The binder covers the exposed edge of a β-sheet and the helices beside it on an acyl dehydratase from Actinomycetes. This surface offers backbone groups for strand pairing alongside a patch of nonpolar side chains. All structures and outcomes here are computed predictions, untested by experiment.

Target sequence: MSGRLAALAEGDHIVTQTFALNRESLVRYAGASGDLNPIHYRDDVAKSVGLEGVLAHGMLTMGLAIGPLAEWLEGAGHITSYQVRFTKPVYVPSRGSVEVTVAASVSKRDVPEAGQVTVALSVTIGDGVTVLGKAFAVVSPA

Starting binder, an 80-residue miniprotein: GRRPLLPGTFVRLSRDERTGELELRISESDDFDDPDTLRFRAQTPEGLAEAARADLLPPAQLAALAQLFRTSPEEAARFW

The predicted pose of the binder on its target:
Amino acid sequence: MSGRLAALAEGDHIVTQTFALNRESLVRYAGASGDLNPIHYRDDVAKSVGLEGVLAHGMLTMGLAIGPLAEWLEGAGHITSYQVRFTKPVYVPSRGSVEVTVAASVSKRDVPEAGQVTVALSVTIGDGVTVLGKAFAVVSPA
Amino acid sequence: GRRPLLPGTFVRLSRDERTGELELRISESDDFDDPDTLRFRAQTPEGLAEAARADLLPPAQLAALAQLFRTSPEEAARFW
Repeated sequence: MSGRLAALAEGDHIVTQTFALNRESLVRYAGASGDLNPIHYRDDVAKSVGLEGVLAHGMLTMGLAIGPLAEWLEGAGHITSYQVRFTKPVYVPSRGSVEVTVAASVSKRDVPEAGQVTVALSVTIGDGVTVLGKAFAVVSPA
Repeated sequence: GRRPLLPGTFVRLSRDERTGELELRISESDDFDDPDTLRFRAQTPEGLAEAARADLLPPAQLAALAQLFRTSPEEAARFW
């Protein structure tokens, strides 16, 4: 009866998950999304516009980052707002992968409405390089 | 045109709990209420993708909304 959302306090850790992205990940996302911009699959095109190489779609990264929270909620609540600031490209090597780590924690409770929880997302690659900044989701109880 | 998701860009997806209306905001600042913030509104994920497609983004917003809810576009509207 008491919801797992109601049990959260400010500063509480909710979930941490690491995702591995490789070139096949980007091909699948390009097909699913219809975003076929060649900077996501041709290194020469990405370099021609000043990038280091092929990089993940921003919306793919944004979508991956909300997944752990959405799964943790299961029905205890629903996301009413989700925002990010794109800070650094997520470059994806031609061989192997890049790991994206998502950590969700409680930023605020009961603001602006009683029962709502603002969740902060830490979204990083490598040794703590932030790729999505000011990443927050607002969760309302079910 | 293409609205790039370059460093510095802010994106917010939201659903008005009273009306069910979906909104996508794209801003160059941390103030999403800035009058210069781009705003796209619709009652469905399909409608939101259509509103945004002509100007800025490929239909990636529809795919992102569907992936967030892991459902069809019709199913995704029930979560916002």

The binder's first strand pairs with the target's edge strand, from T80 to F86. Binder L5 and V11 rest on target F86, while the binder's second helix meets target S33 and M59. Each mutant is built on the baseline, the best design so far, and compared with it.

## Positions 2 and 13

Would R2E with L13D be a gain or a loss for binding? A large predicted loss. The change in the binder's opening loop puts a negative charge near target D35. Binder D13 keeps the backbone hydrogen bond to target Y82, but trades a nonpolar strand side chain for a charged one. Repulsion or poorer packing could be responsible, and the baseline stays.

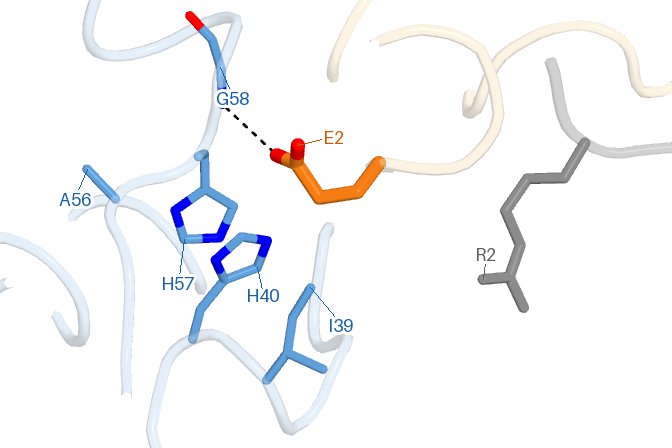
R2E near target H40 and H57, with the old binder overlaid on the new pose; in all close-ups the old side chain is gray, the new one orange and target residues blue. The close-ups each come from a single predicted structure, whose polar contacts are dashed; the text counts only contacts that most of the models share.

## Positions 5, 59, 63 and 68

Is the mutant with L5F, P59W, A63L and L68G a gain or a loss? Seemingly a wash in the prediction, so it is set aside. Binder F5 covers target M59 and F86 as leucine did, and W59 reaches target M59 and M62. The pose shifts, however, and binder positions 63 and 68 lose touch with target S33 and I66. Added and lost packing may cancel.

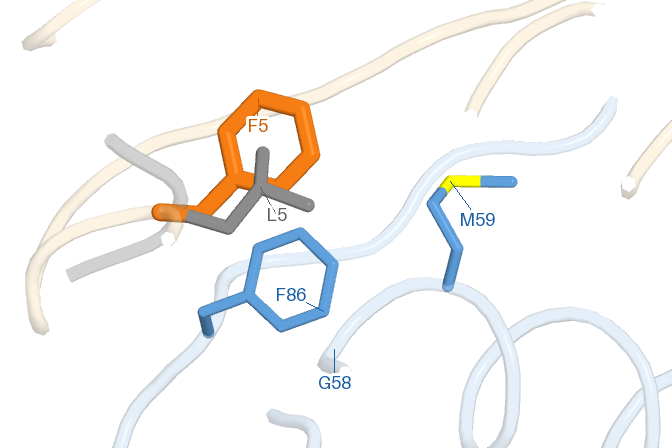
L5F beside target M59 and F86.

## Positions 14 and 73

Does S14R with P73T gain or lose affinity? It gains predicted affinity and becomes the baseline. On the pairing strand, binder R14 still packs against target S81 and adds a hydrogen bond, plausibly thanks to its longer reach. Binder T73 only grazes target E71. The pair wins despite losing the hydrogen bond from binder R12 to target Q83 and the salt bridge from binder D30 to target K134.

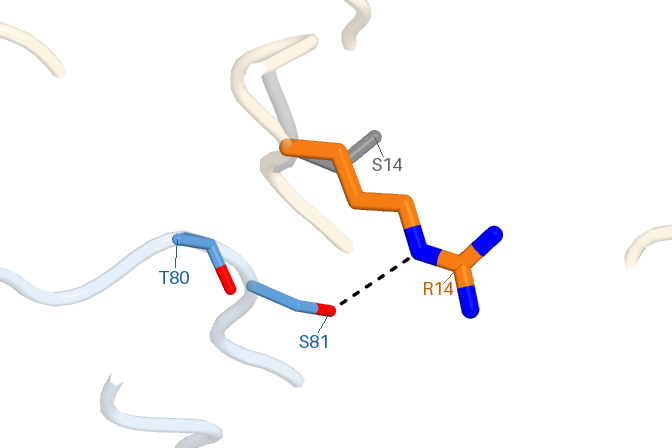
S14R beside target T80 and S81.

## Positions 71 and 73

Is T71R with T73V better, worse or tied? Tied, by prediction. In the binder's second helix, V73 settles against target A70, while R71 finds no lasting partner. A small nonpolar contact at the rim apparently adds little, and neither change is kept.

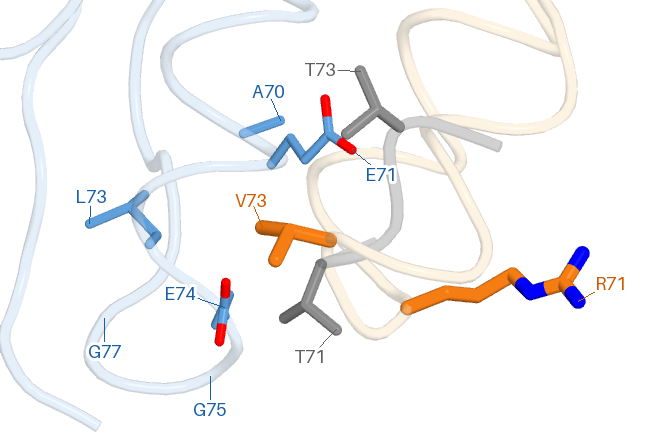
T73V and T71R near target A70 and E71, with the old binder overlaid.

## Positions 5, 12, 13 and 60

Where does the mutant with L5M, R12Q, L13A and A60K stand? Behind the baseline in predicted binding. Binder positions 5, 12 and 13 keep their partners, and K60 adds a hydrogen bond to the backbone of target G31. But binder R14 loses its bond to target S81. Trimming the side chains of the pairing strand may cost more than the lysine brings.

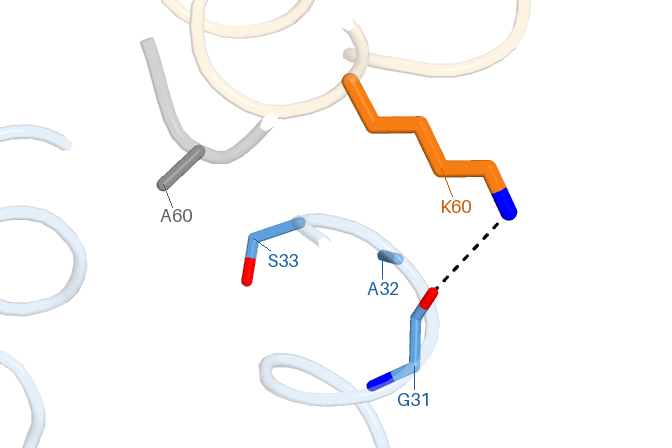
A60K beside target G31, A32 and S33, with the old binder overlaid.

## Positions 12 and 58

Should R12I with P58V bind worse than the baseline? Yes, it is predicted to. Binder I12 still lies against target Q83, and V58 gains packing on target S33 and D35, but binder F32 leaves Q83. That polar glutamine may suit arginine better than a branched hydrocarbon, though removing a loop proline could also matter.

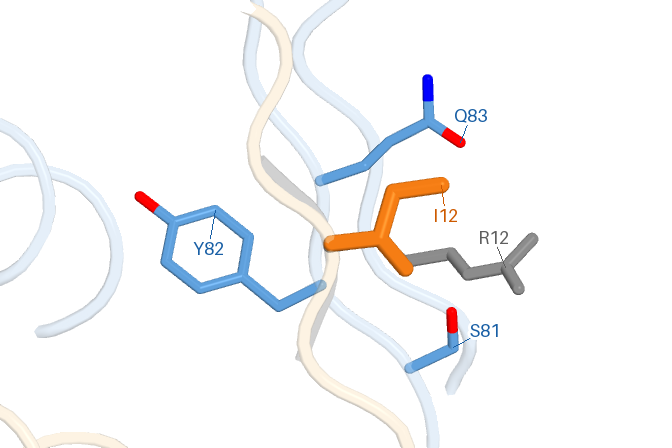
R12I beside target S81, Y82 and Q83.

## Positions 22, 67, 71 and 73

Would L22F, Q67F, T71G and T73P together be a gain or a loss? Neither, as modelled, so the baseline holds. None of these binder positions makes steady contact afterward, and only T73 brushed the target before. Since restoring P73 has no evident cost here, S14R looks the likelier source of the earlier gain.

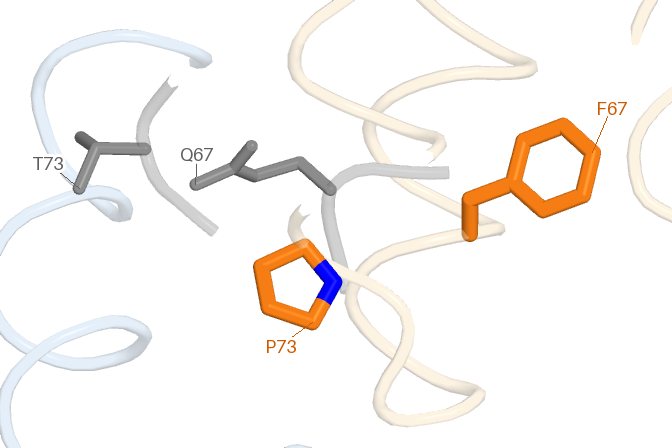
Q67F and T73P, with the old binder overlaid and no target residue close enough to draw.

## Positions 17, 68, 70 and 80

Is the mutant with E17M, L68V, R70Y and W80Y a gain or a loss? Apparently neither in the computed result, and it is not kept. Binder M17 gives up hydrogen bonds to target H78 and S140 but packs on T80 and S140. Binder V68 stays on target I66, Y70 skims target H78, and Y80 trades target Y29 for L64 while keeping G63. New packing may offset the lost bonds.

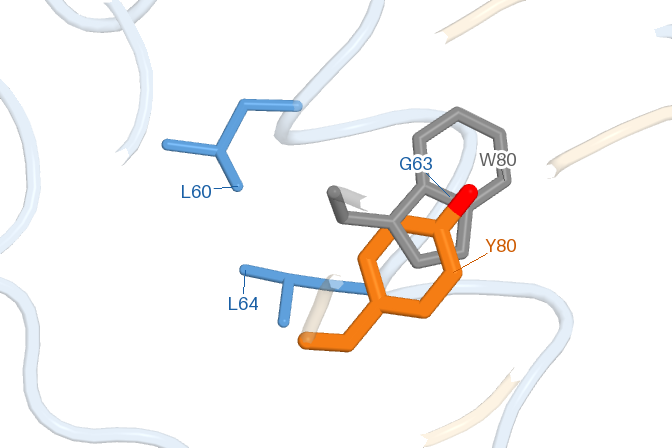
W80Y beside target L60, G63 and L64, with the old binder overlaid.

## Positions 8, 17, 63 and 69

Does the mutant with G8L, E17L, A63G and F69S gain or lose affinity? It loses predicted affinity. Binder L8 lacks glycine's backbone hydrogen bond to target F86, the pose shifts, and binder L5 leaves target M59 and F86. Binder L17 cannot hydrogen bond to target H78 or S140, while the two helix changes involve only glancing contacts. Glycine may permit a backbone shape that the start of the strand needs.

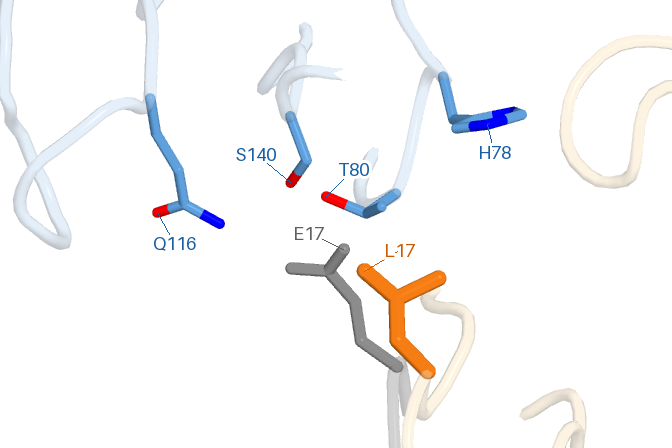
E17L near target H78, T80, Q116 and S140.

## Positions 5, 7, 11 and 14

Is the mutant with L5Y, P7A, V11A and R14I better, worse or tied? Far worse, by prediction. In a shifted pose, binder Y5 moves off target M59 and F86 to L51 and P89, while A7 changes little. Binder A11 still meets target M62 and F86 but has less to pack with, and I14 cannot hydrogen bond to target S81. Several anchors seem to weaken at once.

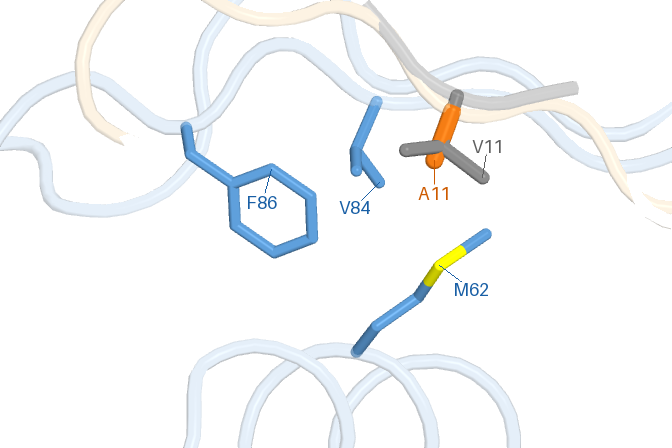
V11A beside target M62, V84 and F86.

## Positions 11, 63, 71 and 80

Where does the mutant with V11T, A63Y, T71R and W80M stand? Behind the baseline, as modelled. Threonine has valine's shape but carries a hydroxyl, and binder T11 loses its packing on target F86. Binder M80 gives up target Y29 and G63, and R71 again finds no partner. Binder Y63 gains target Y29 and L60, apparently too little to compensate.

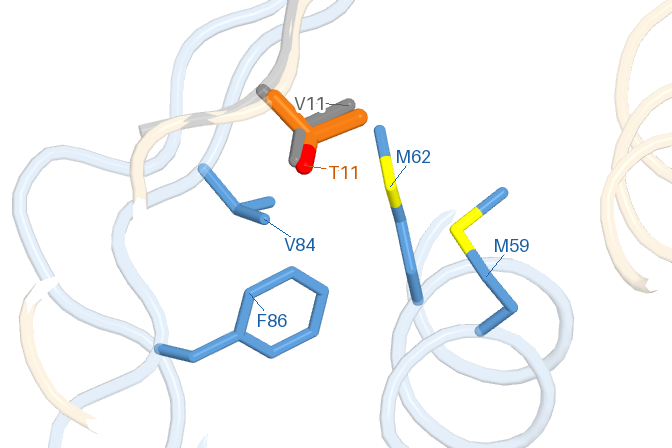
V11T near target M59, M62, V84 and F86.

## Positions 32 and 60

Should F32H with A60P bind worse than the baseline? Yes, worse is the prediction. Binder H32 loses the packing on target Q83, and P60 loses target S33. The pose shifts, and binder R14 no longer bonds to target S81. The smaller, more polar ring or the rigid proline could each be unsettling the fit.

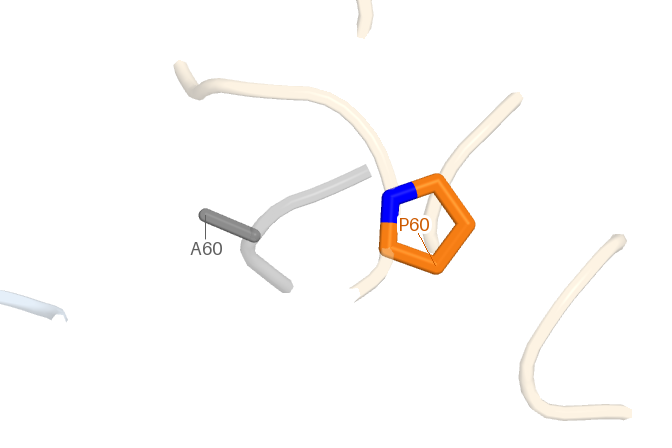
A60P, with the old binder overlaid and no target residue close enough to draw.

## Positions 11 and 12

Would V11K with R12L be a gain or a loss? A large loss in predicted binding. Binder K11 keeps its backbone bond to target V84 but brings a charge among target M59, M62 and F86, which is probably costly. Binder L12 stays on target Q83. The pose shifts, binder L5 leaves M59 and F86, and binder R14 loses its bond to target S81.

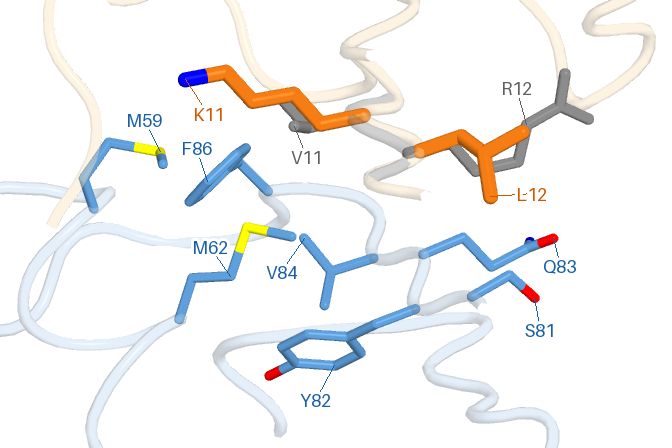
V11K and R12L beside target M59, M62, Q83 and F86.

## Positions 7, 10, 61 and 72

Is the mutant with P7I, F10L, Q61D and S72M a gain or a loss? A predicted gain, and it becomes the baseline. In a shifted pose, binder I7 packs along the target loop of T87, K88 and P89. Binder M72 makes a backbone hydrogen bond to target I79 and packs from there to Y82, where serine had no steady contact. Binder L10 keeps target R85 and K134, and D30 gains a salt bridge to R85. Fuller coverage at both ends of the target strand probably outweighs placing binder D61 near the like charge of target D35.

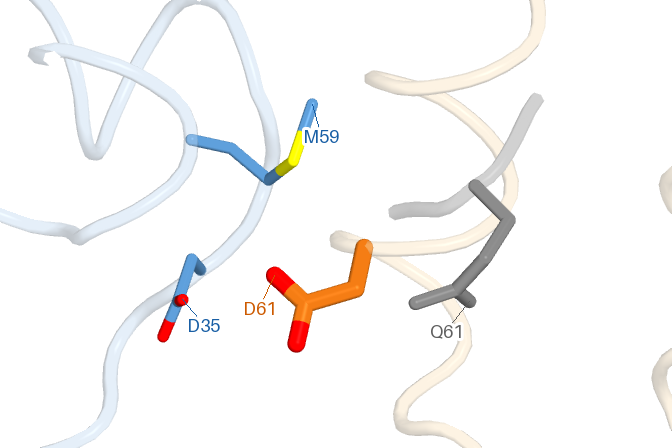
Q61D near target D35 and M59, with the old binder overlaid.

## Positions 6, 71, 75 and 80

Does the mutant with L6G, T71R, E75P and W80F gain or lose affinity? It gains predicted affinity, and all four changes carry forward. Binder R71 now forms a salt bridge with target E71, perhaps brought within reach by the preceding shift in pose. Binder F80 settles on target Y29, A32 and S33, and binder F79 takes over M59 and G63 from the old tryptophan. Binder P75 gives up a hydrogen bond to the backbone of target G75, and position 6 remains marginal. No single change can be credited.

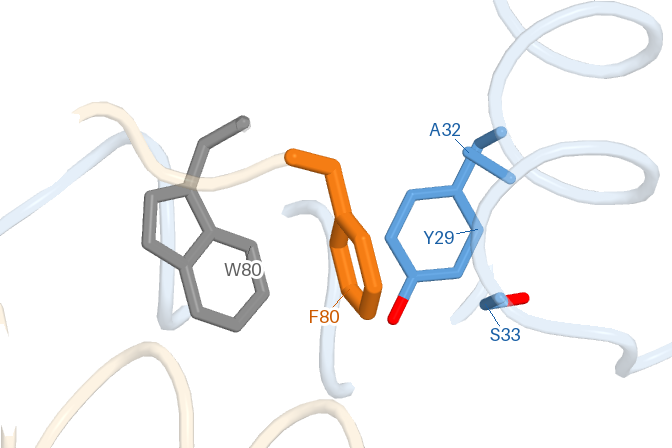
W80F beside target Y29, A32 and S33, with the old binder overlaid.

## Positions 7, 17, 32 and 80

Is the mutant with I7V, E17D, F32Y and F80H better, worse or tied? Worse, by prediction. Binder V7 keeps its loop contacts, but the shorter D17 misses target Q116 and T80. Binder Y32 and H80 both lose steady contact with the target, suggesting that these sites prefer phenylalanine's plain ring to these more polar ones.

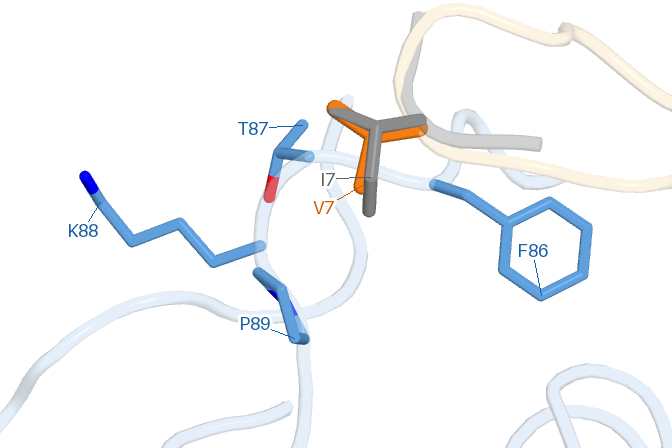
I7V beside target T87, K88 and P89.

## What the target wants

The best design carries L6G, P7I, F10L, S14R, Q61D, T71R, S72M, P73T, E75P and W80F. It is predicted to bind far better than the start, with a confidently modelled interface.

Final binder: GRRPLGIGTLVRLRRDERTGELELRISESDDFDDPDTLRFRAQTPEGLAEAARADLLPPADLAALAQLFRRMTEPAARFF

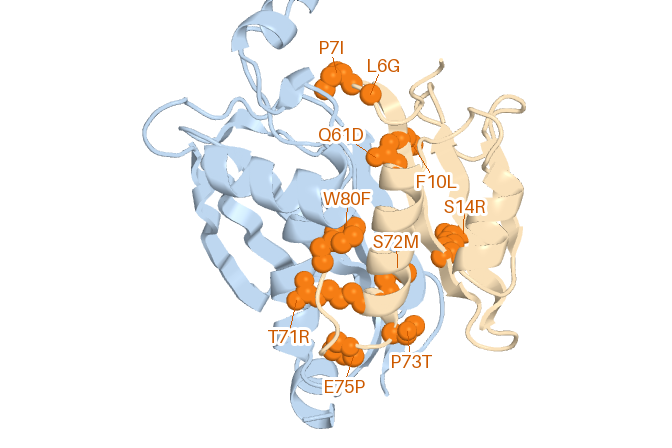
The final complex, with the target pale blue, the binder pale orange and side chains that differ from the start as orange spheres.

Because changes always came in groups, individual preferences remain inferences. The predictions favor an intact binder strand from G8 to R15, paired with target T80 to F86. They favor compact nonpolar side chains at binder L5 and V11, against target M59, M62 and F86. Every mutant that replaces binder V11, R12, L13 or F32 is predicted to bind worse.

Around that core, the predictions favor arginine at binder 14 for target S81, and nonpolar reach from binder I7 and M72 at either end of the target strand. Binder E17 supplies hydrogen bonds to target H78, Q116 and S140, although a methionine mutant ties. Binder R71 suits target E71 when the pose allows, and F79 and F80 cover the surface around target Y29.

The predictions disfavor charge or polarity at binder 11, acidic residues at 2 and 13 together, a bulky replacement for G8, and more polar rings at 32 and 80 together. A new contact alone is a poor guide: the salt bridge from binder D30 to target K134 returns in many mutants with weaker predicted binding.